# Replacements in a minibinder against Tsarbombavirus ssDNA binding protein

The target was the ssDNA binding protein from Tsarbombavirus.

Target sequence: MVHSMTFKLVVAGSRDFNNYEYARYVLDHVLQHHLPNVEIVSGKARGGDKMGELYADERGLPVKDFPANWNQFGKSAGYRRNTEMADYVGFEGGCVCFWDGKSRGTKHMIDICLDKGIPLRVIHY

Starting binder sequence: QEQALFIRRAQALAASEDEDALGIDLLYDGRGKYSIEYPDGRVEPLSRAVFRAYIDALERRNQ

Predicted complex (target, then binder):
């Protein structure tokens, strides 16, 4: 039986984080020993989530999408989606959060990683 | 103890309006190791309590 060698990384962040050059710099650093065997995990939000998608597009990496179901779950949809992403990447994956200190959704992603033992880097901008 | 000093430092750094305070990263290895990486690349280990204090200090609320 062969274990997967693909490193799964959640890229999340505040909706107003649009500095792709900085995001690329950070992600290149974080992923330098995993590339090209990387899968980017996205919650499909604007901002930080989008930066991960742009990175995957530029580097030719697969993306696993976890859109929130706002119509079905309302205000809790984002939190449910974050939990699903953490469970998908597991303790052998990781998470990078670009956080403005205000976003409650990004704070929730941080808290889940701490609770579930997911490797985490918090970039405060 | 040193932990109390680190917590005070974390709160002061997060409250700073100095541009040099920007660029710190908070790192968790998933297995009980917490650290902070400074803009110059130096990495300093933290306790869980100090790491949490940094997160709380960075969170902007009605204060």
């Amino acid at each position: 039986m062969v274990h997967s060698m693909t490193f799964k990384l959640v890229v999340a962040g505040s909706r107003d984080f649009n500095n792709y050059e900085y995001a690329r710099y950070v992600l290149d650093h974080v992923l330098q020993h995993h590339l090209p065997n990387v899968e980017i995990v996205s919650g499909k939000a604007r901002g930080g989530d989008k930066m991960g998608e742009l990175y995957a597009d530029e580097r030719g990496l697969p993306v696993k999408d976890f859109p929130a179901n706002w119509n079905q779950f309302g205000k809790s949809a984002g939190y449910r989606r974050n939990t699903e992403m953490a469970d998908y990447v597991g303790f052998e994956g990781g998470c990078v959060c670009f956080w403005d200190g205000k976003s409650r959704g990004t704070k929730h992603m941080i808290d889940i990683c701490l609770d579930k033992g997911i490797p985490l880097r918090v970039i405060h901008y | 103890q040193e932990q109390a000093l680190f917590i005070r430092r974390a709160q002061a750094l997060a409250a700073s309006e100095d541009e040099d305070a920007l660029g710190i990263d908070l790192l968790y290895d998933g297995r009980g190791k917490y650290s902070i990486e400074y803009p110059d690349g130096r990495v300093e280990p933290l306790s869980r309590a100090v790491f949490r204090a940094y997160i709380d200090a960075l969170e902007r609320r009605n204060q």

All structures and binding outcomes described here were computed predictions, not measurements.

## L58I

The replacement L58I, in the binder's second helix, was computed to be favorable. Leu58 had rested against the target's His124, and Ile58 kept that contact while also reaching the target's Trp99. The branched side chain probably fitted these two rings better. This candidate became the parent sequence.

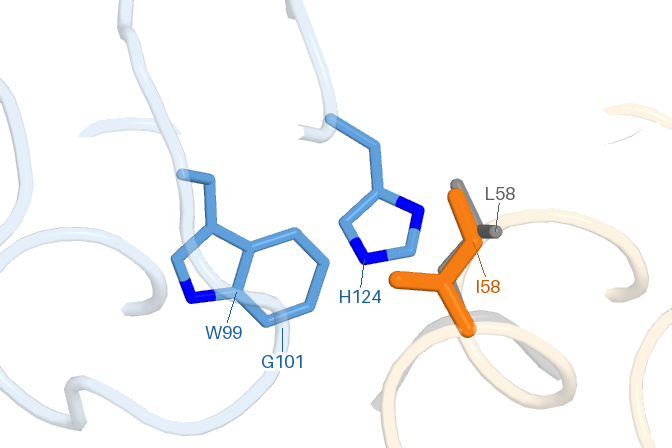
L58I beside target Trp99, Gly101 and His124, with the old side chain in gray, the new one in orange and target residues in blue. In every panel, a dashed line is a polar contact in that particular model; the text follows the consensus of the predictions, so the two can differ.

## D29M, R52I and N62L

Together, these replacements were predicted to be strongly deleterious. Loop residue 29 grazed target Pro119 as either Asp or Met. In the second helix, Arg52 had brushed target Leu114 and Asp115, whereas Ile52 brushed only Leu114. Leu62 lay against target Gly101 and Lys102, as Asn62 had. These small differences did not explain the loss, and the parent sequence was kept.

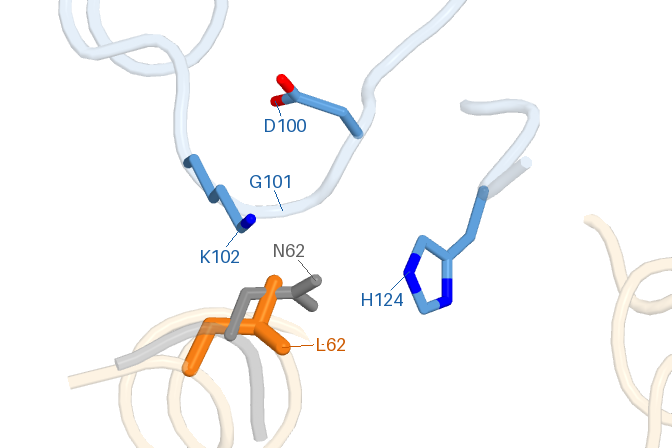
N62L near target Asp100, Gly101, Lys102 and His124.

## L26T, R61Q and N62R

This candidate was predicted to be neutral. In the first strand, Thr26 preserved the backbone hydrogen bond to target Val122 and added a hydrogen bond to target His124. Arg62 bonded to the target backbone at Asp100 and Tyr125. However, Gln61 lost the faint His124 contact of Arg61, and binder Ile58 also left that ring. Gains and losses may have cancelled, and the replacements were not adopted.

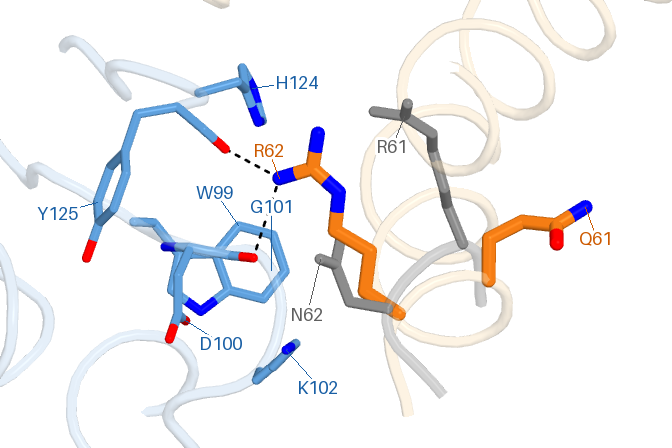
N62R and R61Q with target Trp99, Asp100, Gly101, Lys102, His124 and Tyr125.

## E2R, D20S and D25Q

These replacements were expected to enhance affinity. Position 2, in the first helix, and position 20, in a loop, made no steady target contact before or after. In the first strand, Asp25 had formed a salt bridge with target Arg121. Gln25 hydrogen-bonded to it instead and lay against both Arg121 and target Ile123.

The longer, neutral side chain may have suited this partly nonpolar patch, although its effect was not isolated. All three replacements entered the parent sequence.

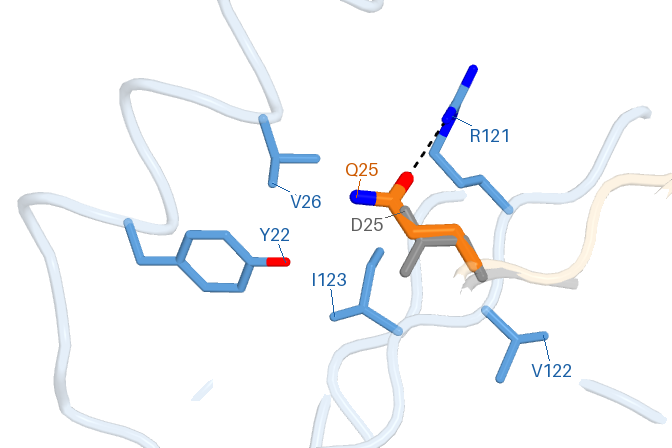
D25Q among target Tyr22, Val26, Arg121, Val122 and Ile123.

## I7D and E59R

The pair was predicted to be beneficial. Position 7, in the first helix, stayed clear of the target. In the second helix, Arg59 lay against target Trp99, as Glu59 had, but exchanged a salt bridge with target Lys107 for a close approach of like charges.

Elsewhere, binder Ser20 settled against target His124 and Tyr125, and binder Glu37 gained a hydrogen bond to target His29. These additions may have outweighed the repulsion, but neither replacement could be credited alone. Both were carried forward.

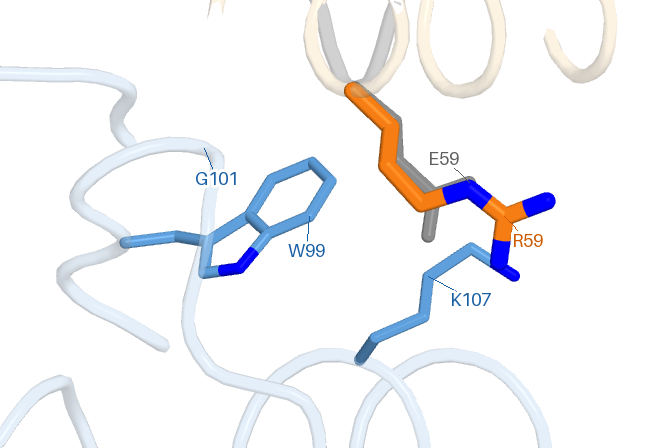
E59R near target Trp99, Gly101 and Lys107.

## L27W and R52F

The predicted effect of this pair was neutral. In the first strand, Trp27 leaned on target Arg121, as Leu27 had. Phe52 maintained the contact with target Leu114 but gave up the salt bridge that Arg52 made with target Asp115 in the parent sequence. That bridge therefore seemed dispensable in this combination. The parent sequence stood.

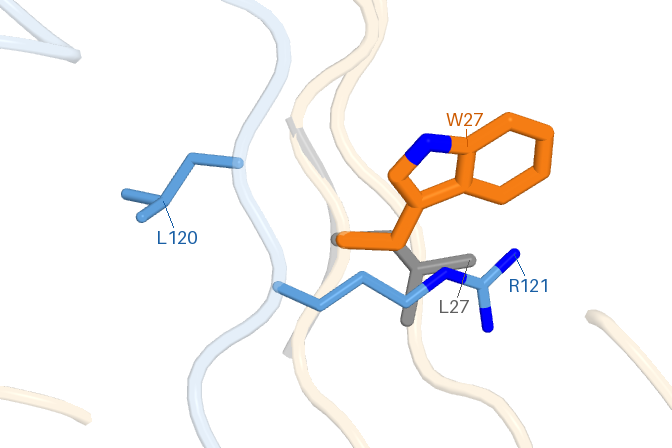
L27W beside target Leu120 and Arg121.

## S20P and L27Y

This candidate was computed to be strongly unfavorable and was set aside. Tyr27 still met target Arg121, but Pro20 only grazed target His124, whereas Ser20 had lain against both His124 and Tyr125. Binder Glu19 and Asn62 lost their hydrogen bonds to His124, although the backbones of binder Gly23 and Ile24 gained bonds to it. Proline restricts backbone geometry and may have reshaped the loop.

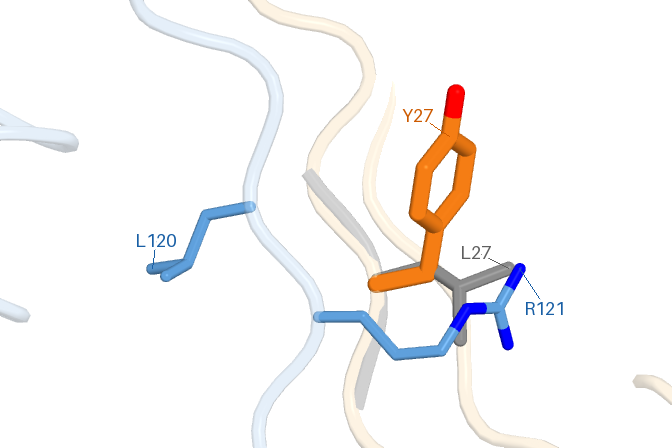
L27Y beside target Leu120 and Arg121.

## E19D, L26F and R52F

These replacements were expected to reduce affinity sharply and were not kept. Asp19 preserved the loop's hydrogen bond to target His124, and Phe26 preserved the backbone pairing with target Val122. Phe52 lost the salt bridge to target Asp115, but that loss had been tolerated alongside L27W. The contacts offered no clear explanation.

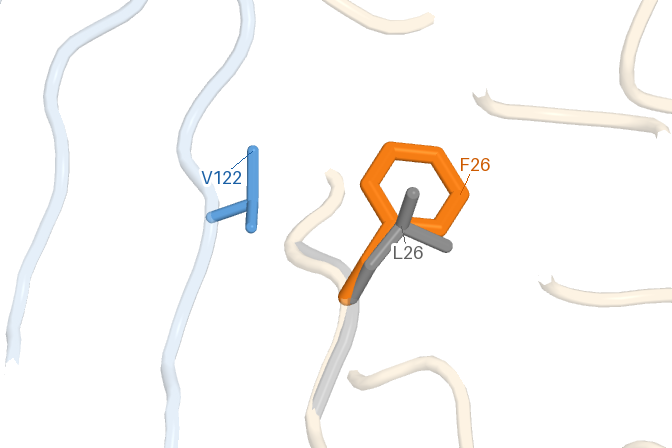
L26F next to target Val122.

## E19D, L27I and E37Q

The combination was predicted to be highly deleterious. In the second strand, Glu37 had hydrogen-bonded to target His29 and formed a salt bridge with target Arg121. Gln37 managed only a hydrogen bond to Arg121, which Ile27 also still touched. Asp19 lost target His124, and binder Ser20 left the target's C-terminal residues. Weaker anchoring at both sites was a plausible cause, and the candidate was dropped.

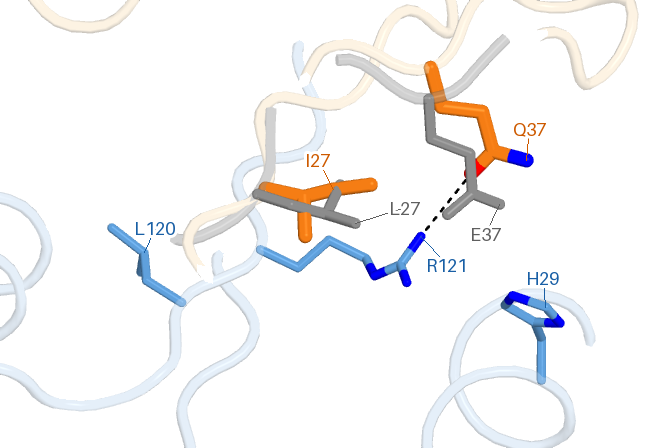
E37Q and L27I with target His29, Leu120 and Arg121.

## Y34R and E37Q

Making these two replacements in the second strand was computed to be very unfavorable. Tyr34 had only skimmed target Leu114, and Arg34 hydrogen-bonded to its backbone. Gln37, however, held neither target His29 nor Arg121. The binder shifted, and its Glu19 and Ser20 lost their hold on the target. The new bond apparently could not compensate, so the parent sequence was retained.

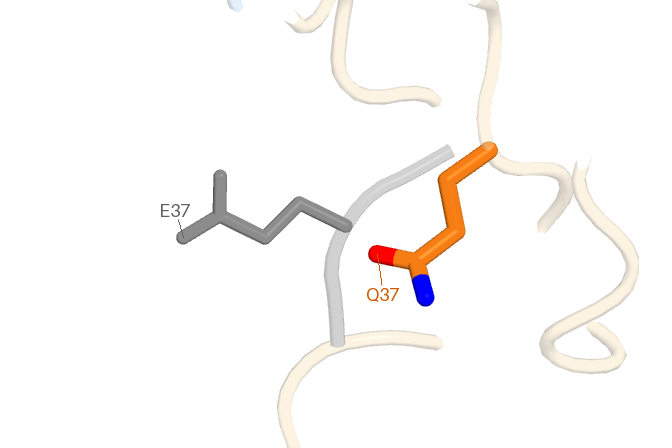
E37Q with the old binder laid onto the new pose, where no target residue was near enough to draw.

## Y34I

On its own, Y34I was predicted to be strongly deleterious and was not adopted. Although Tyr34 made only marginal contact with target Leu114, the Ile34 candidate could not be placed on the target with confidence. The aromatic ring may have supported the binder's own fold, a role that target contacts would not reveal.

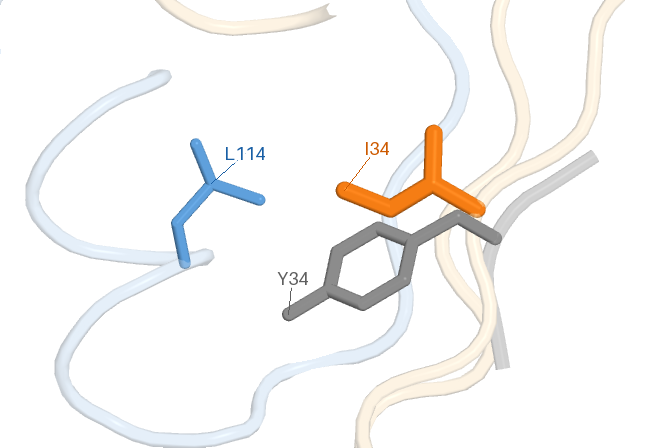
Y34I near target Leu114.

## E19R and R59D

This pair was expected to reduce affinity. Arg19 lost the hydrogen bond from Glu19 to target His124. Asp59 stayed against target Trp99, removed the like-charge approach to Lys107 and formed a salt bridge with target Arg104. Nearby, binder Ile55 left Trp99 and Lys107 for target Val122. Better charge pairing at position 59 seemed insufficient to offset the losses, and the parent sequence was unchanged.

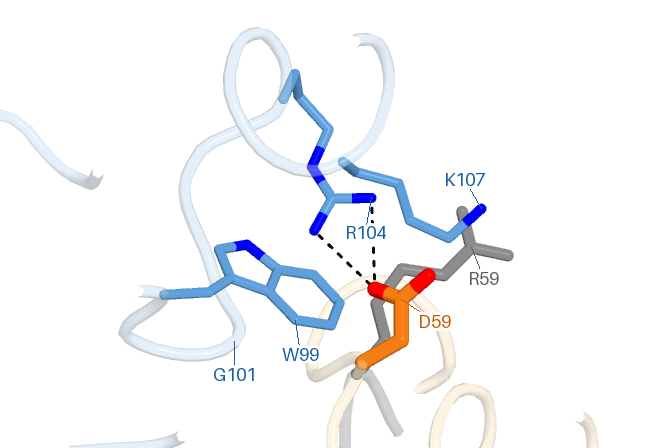
R59D among target Trp99, Gly101, Arg104 and Lys107.

## L27F and E37I

The candidate was computed to be markedly unfavorable and was discarded. Phe27 only brushed target Leu120 and Arg121, where Leu27 had sat firmly against Arg121. Nonpolar Ile37 could reproduce neither the salt bridge to Arg121 nor the hydrogen bond to target His29. The contacts of binder Glu19 and Ser20 also disappeared. A looser grip around Arg121 probably contributed.

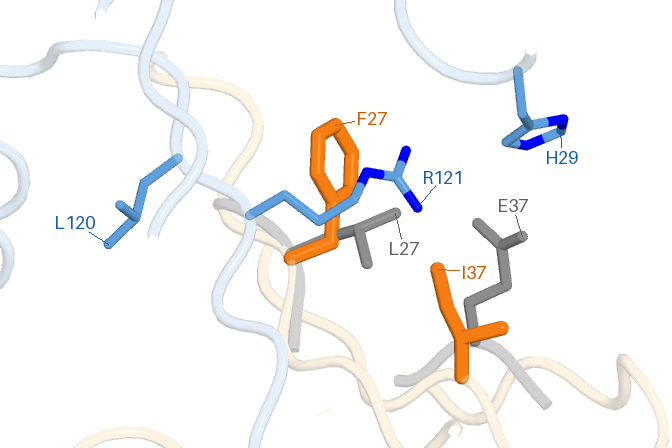
L27F and E37I with target His29, Leu120 and Arg121.

## R52Q and I55L

These replacements in the second helix were predicted to be neutral. Gln52 lost the salt bridge to target Asp115 and only grazed Leu114. Ile55 had rested on target Trp99 and Lys107, whereas Leu55 lightly touched Trp99, Ile110, Leu114 and Val122. Broader, lighter nonpolar contact seemed an adequate substitute, but it did not displace the parent sequence.

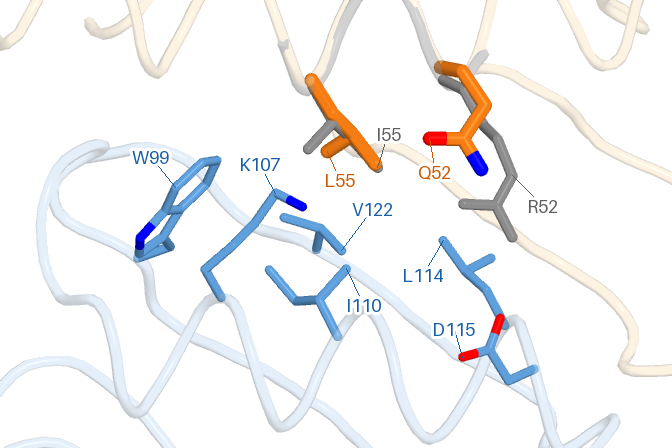
I55L and R52Q facing target Trp99, Lys107, Ile110, Leu114, Asp115 and Val122.

## L27V, G30Q and R52T

A large reduction in affinity was expected for this candidate, which was not kept. Val27 retained contact with target Arg121. Gln30 pressed against target Pro119, which Gly30 had only skimmed, and hydrogen-bonded to the backbone of target Glu92. Thr52 lost target Leu114 and Asp115, and binder Glu19 and Ser20 disengaged. Replacing a flexible loop glycine may also have carried a conformational cost.

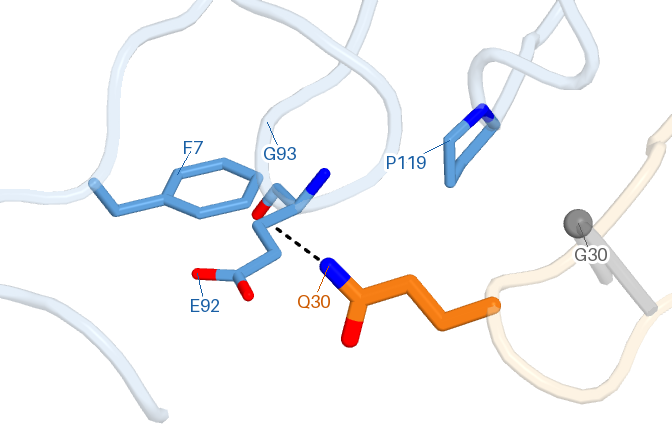
G30Q, with the old binder laid onto the new pose, near target Phe7, Glu92, Gly93 and Pro119.

## R31F

The single loop replacement R31F was predicted to be strongly deleterious. Neither Arg31 nor Phe31 made steady contact with the target, yet binder Glu19 and Ser20 lost their contacts at target His124 and Tyr125. The effect was presumably indirect, and the local contacts did not explain it. Arg31 was retained.

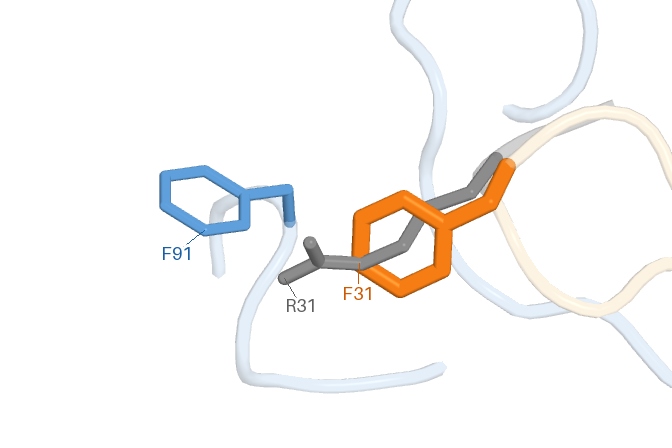
R31F near target Phe91.

## L26Y, L27F and E37H

This set was computed to be highly unfavorable. Tyr26 kept the backbone bond to target Val122 and added packing against it, while Phe27 remained against target Arg121. His37 lacked the salt bridge and the bond to target His29 that Glu37 had supplied. The binder shifted, reaching target Tyr22 and Tyr25 while its Glu19 and Ser20 came away. The new contacts seemed a poor exchange, and the parent sequence stayed.

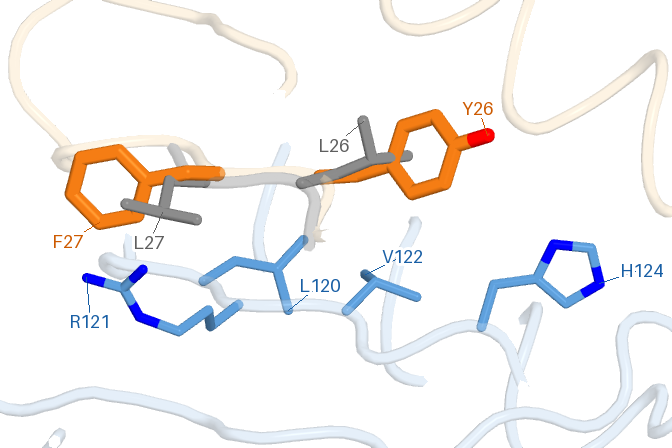
L26Y and L27F alongside target Leu120, Arg121, Val122 and His124.

## N62E

N62E, near the end of the second helix, was expected to reduce affinity greatly and was not adopted. Glu62 kept the contacts of Asn62 with target Gly101, Lys102 and His124, and added packing against His124. Binder Glu19 and Ser20, however, lost their contacts in the same region. The added negative charge may have been poorly tolerated near target Asp100 and binder Glu19.

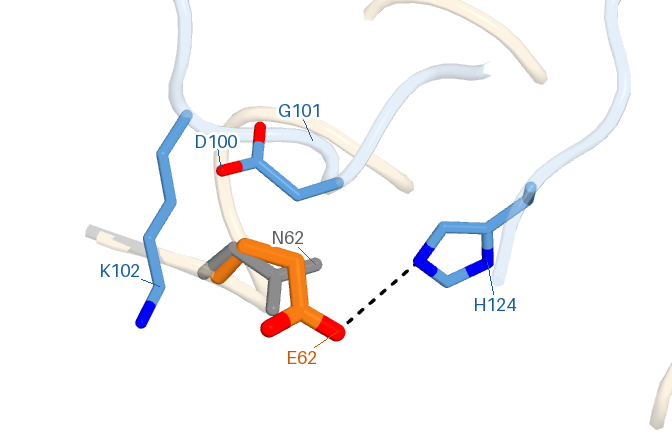
N62E near target Asp100, Gly101, Lys102 and His124.

## The final design

The best candidate was the one obtained with I7D and E59R, which also carried L58I, E2R, D20S and D25Q. It was computed to be far more favorable than the starting binder, and its interface was predicted with confidence.

Final binder sequence: QRQALFDRRAQALAASEDESALGIQLLYDGRGKYSIEYPDGRVEPLSRAVFRAYIDAIRRRNQ

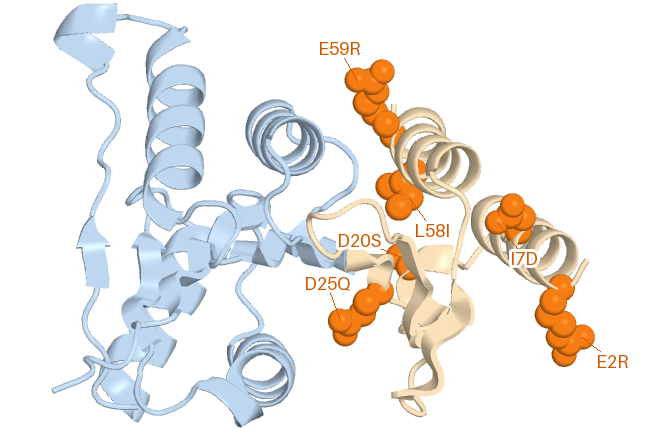
The final complex, with the target in pale blue, the binder in pale orange and side chains that differ from the start as orange spheres.

## What the predictions favored for this target

The predictions favored a binder strand paired with the target's C-terminal strand, through backbone bonds from Leu26 to target Val122 and from Tyr28 to target Leu120. Binder Tyr28 and Phe51, both left unvaried, supplied aromatic packing against target Leu114. Target Arg121 was held by a neutral amide at binder position 25, a nonpolar side chain at 27 and an acid at 37. Every candidate lacking Glu37 was computed to be strongly unfavorable, although each carried other replacements.

Along the second helix, the predictions favored aliphatic side chains at 55 and 58 against target Trp99, with Ile preferred over Leu at 58. Arg59 was accommodated despite nearby target Lys107, and the Arg52 salt bridge appeared optional. Binder Glu19, Ser20 and Asn62 offered polar side chains around target His124, and most unfavorable candidates lost contacts from the loop at positions 19 and 20.

The clearest replacements to avoid were Y34I, R31F and N62E, each predicted to be strongly deleterious alone. Tyr34 and Arg31 were thus worth preserving despite little or no target contact, and an added hydrogen bond or salt bridge did not by itself signal a better predicted design.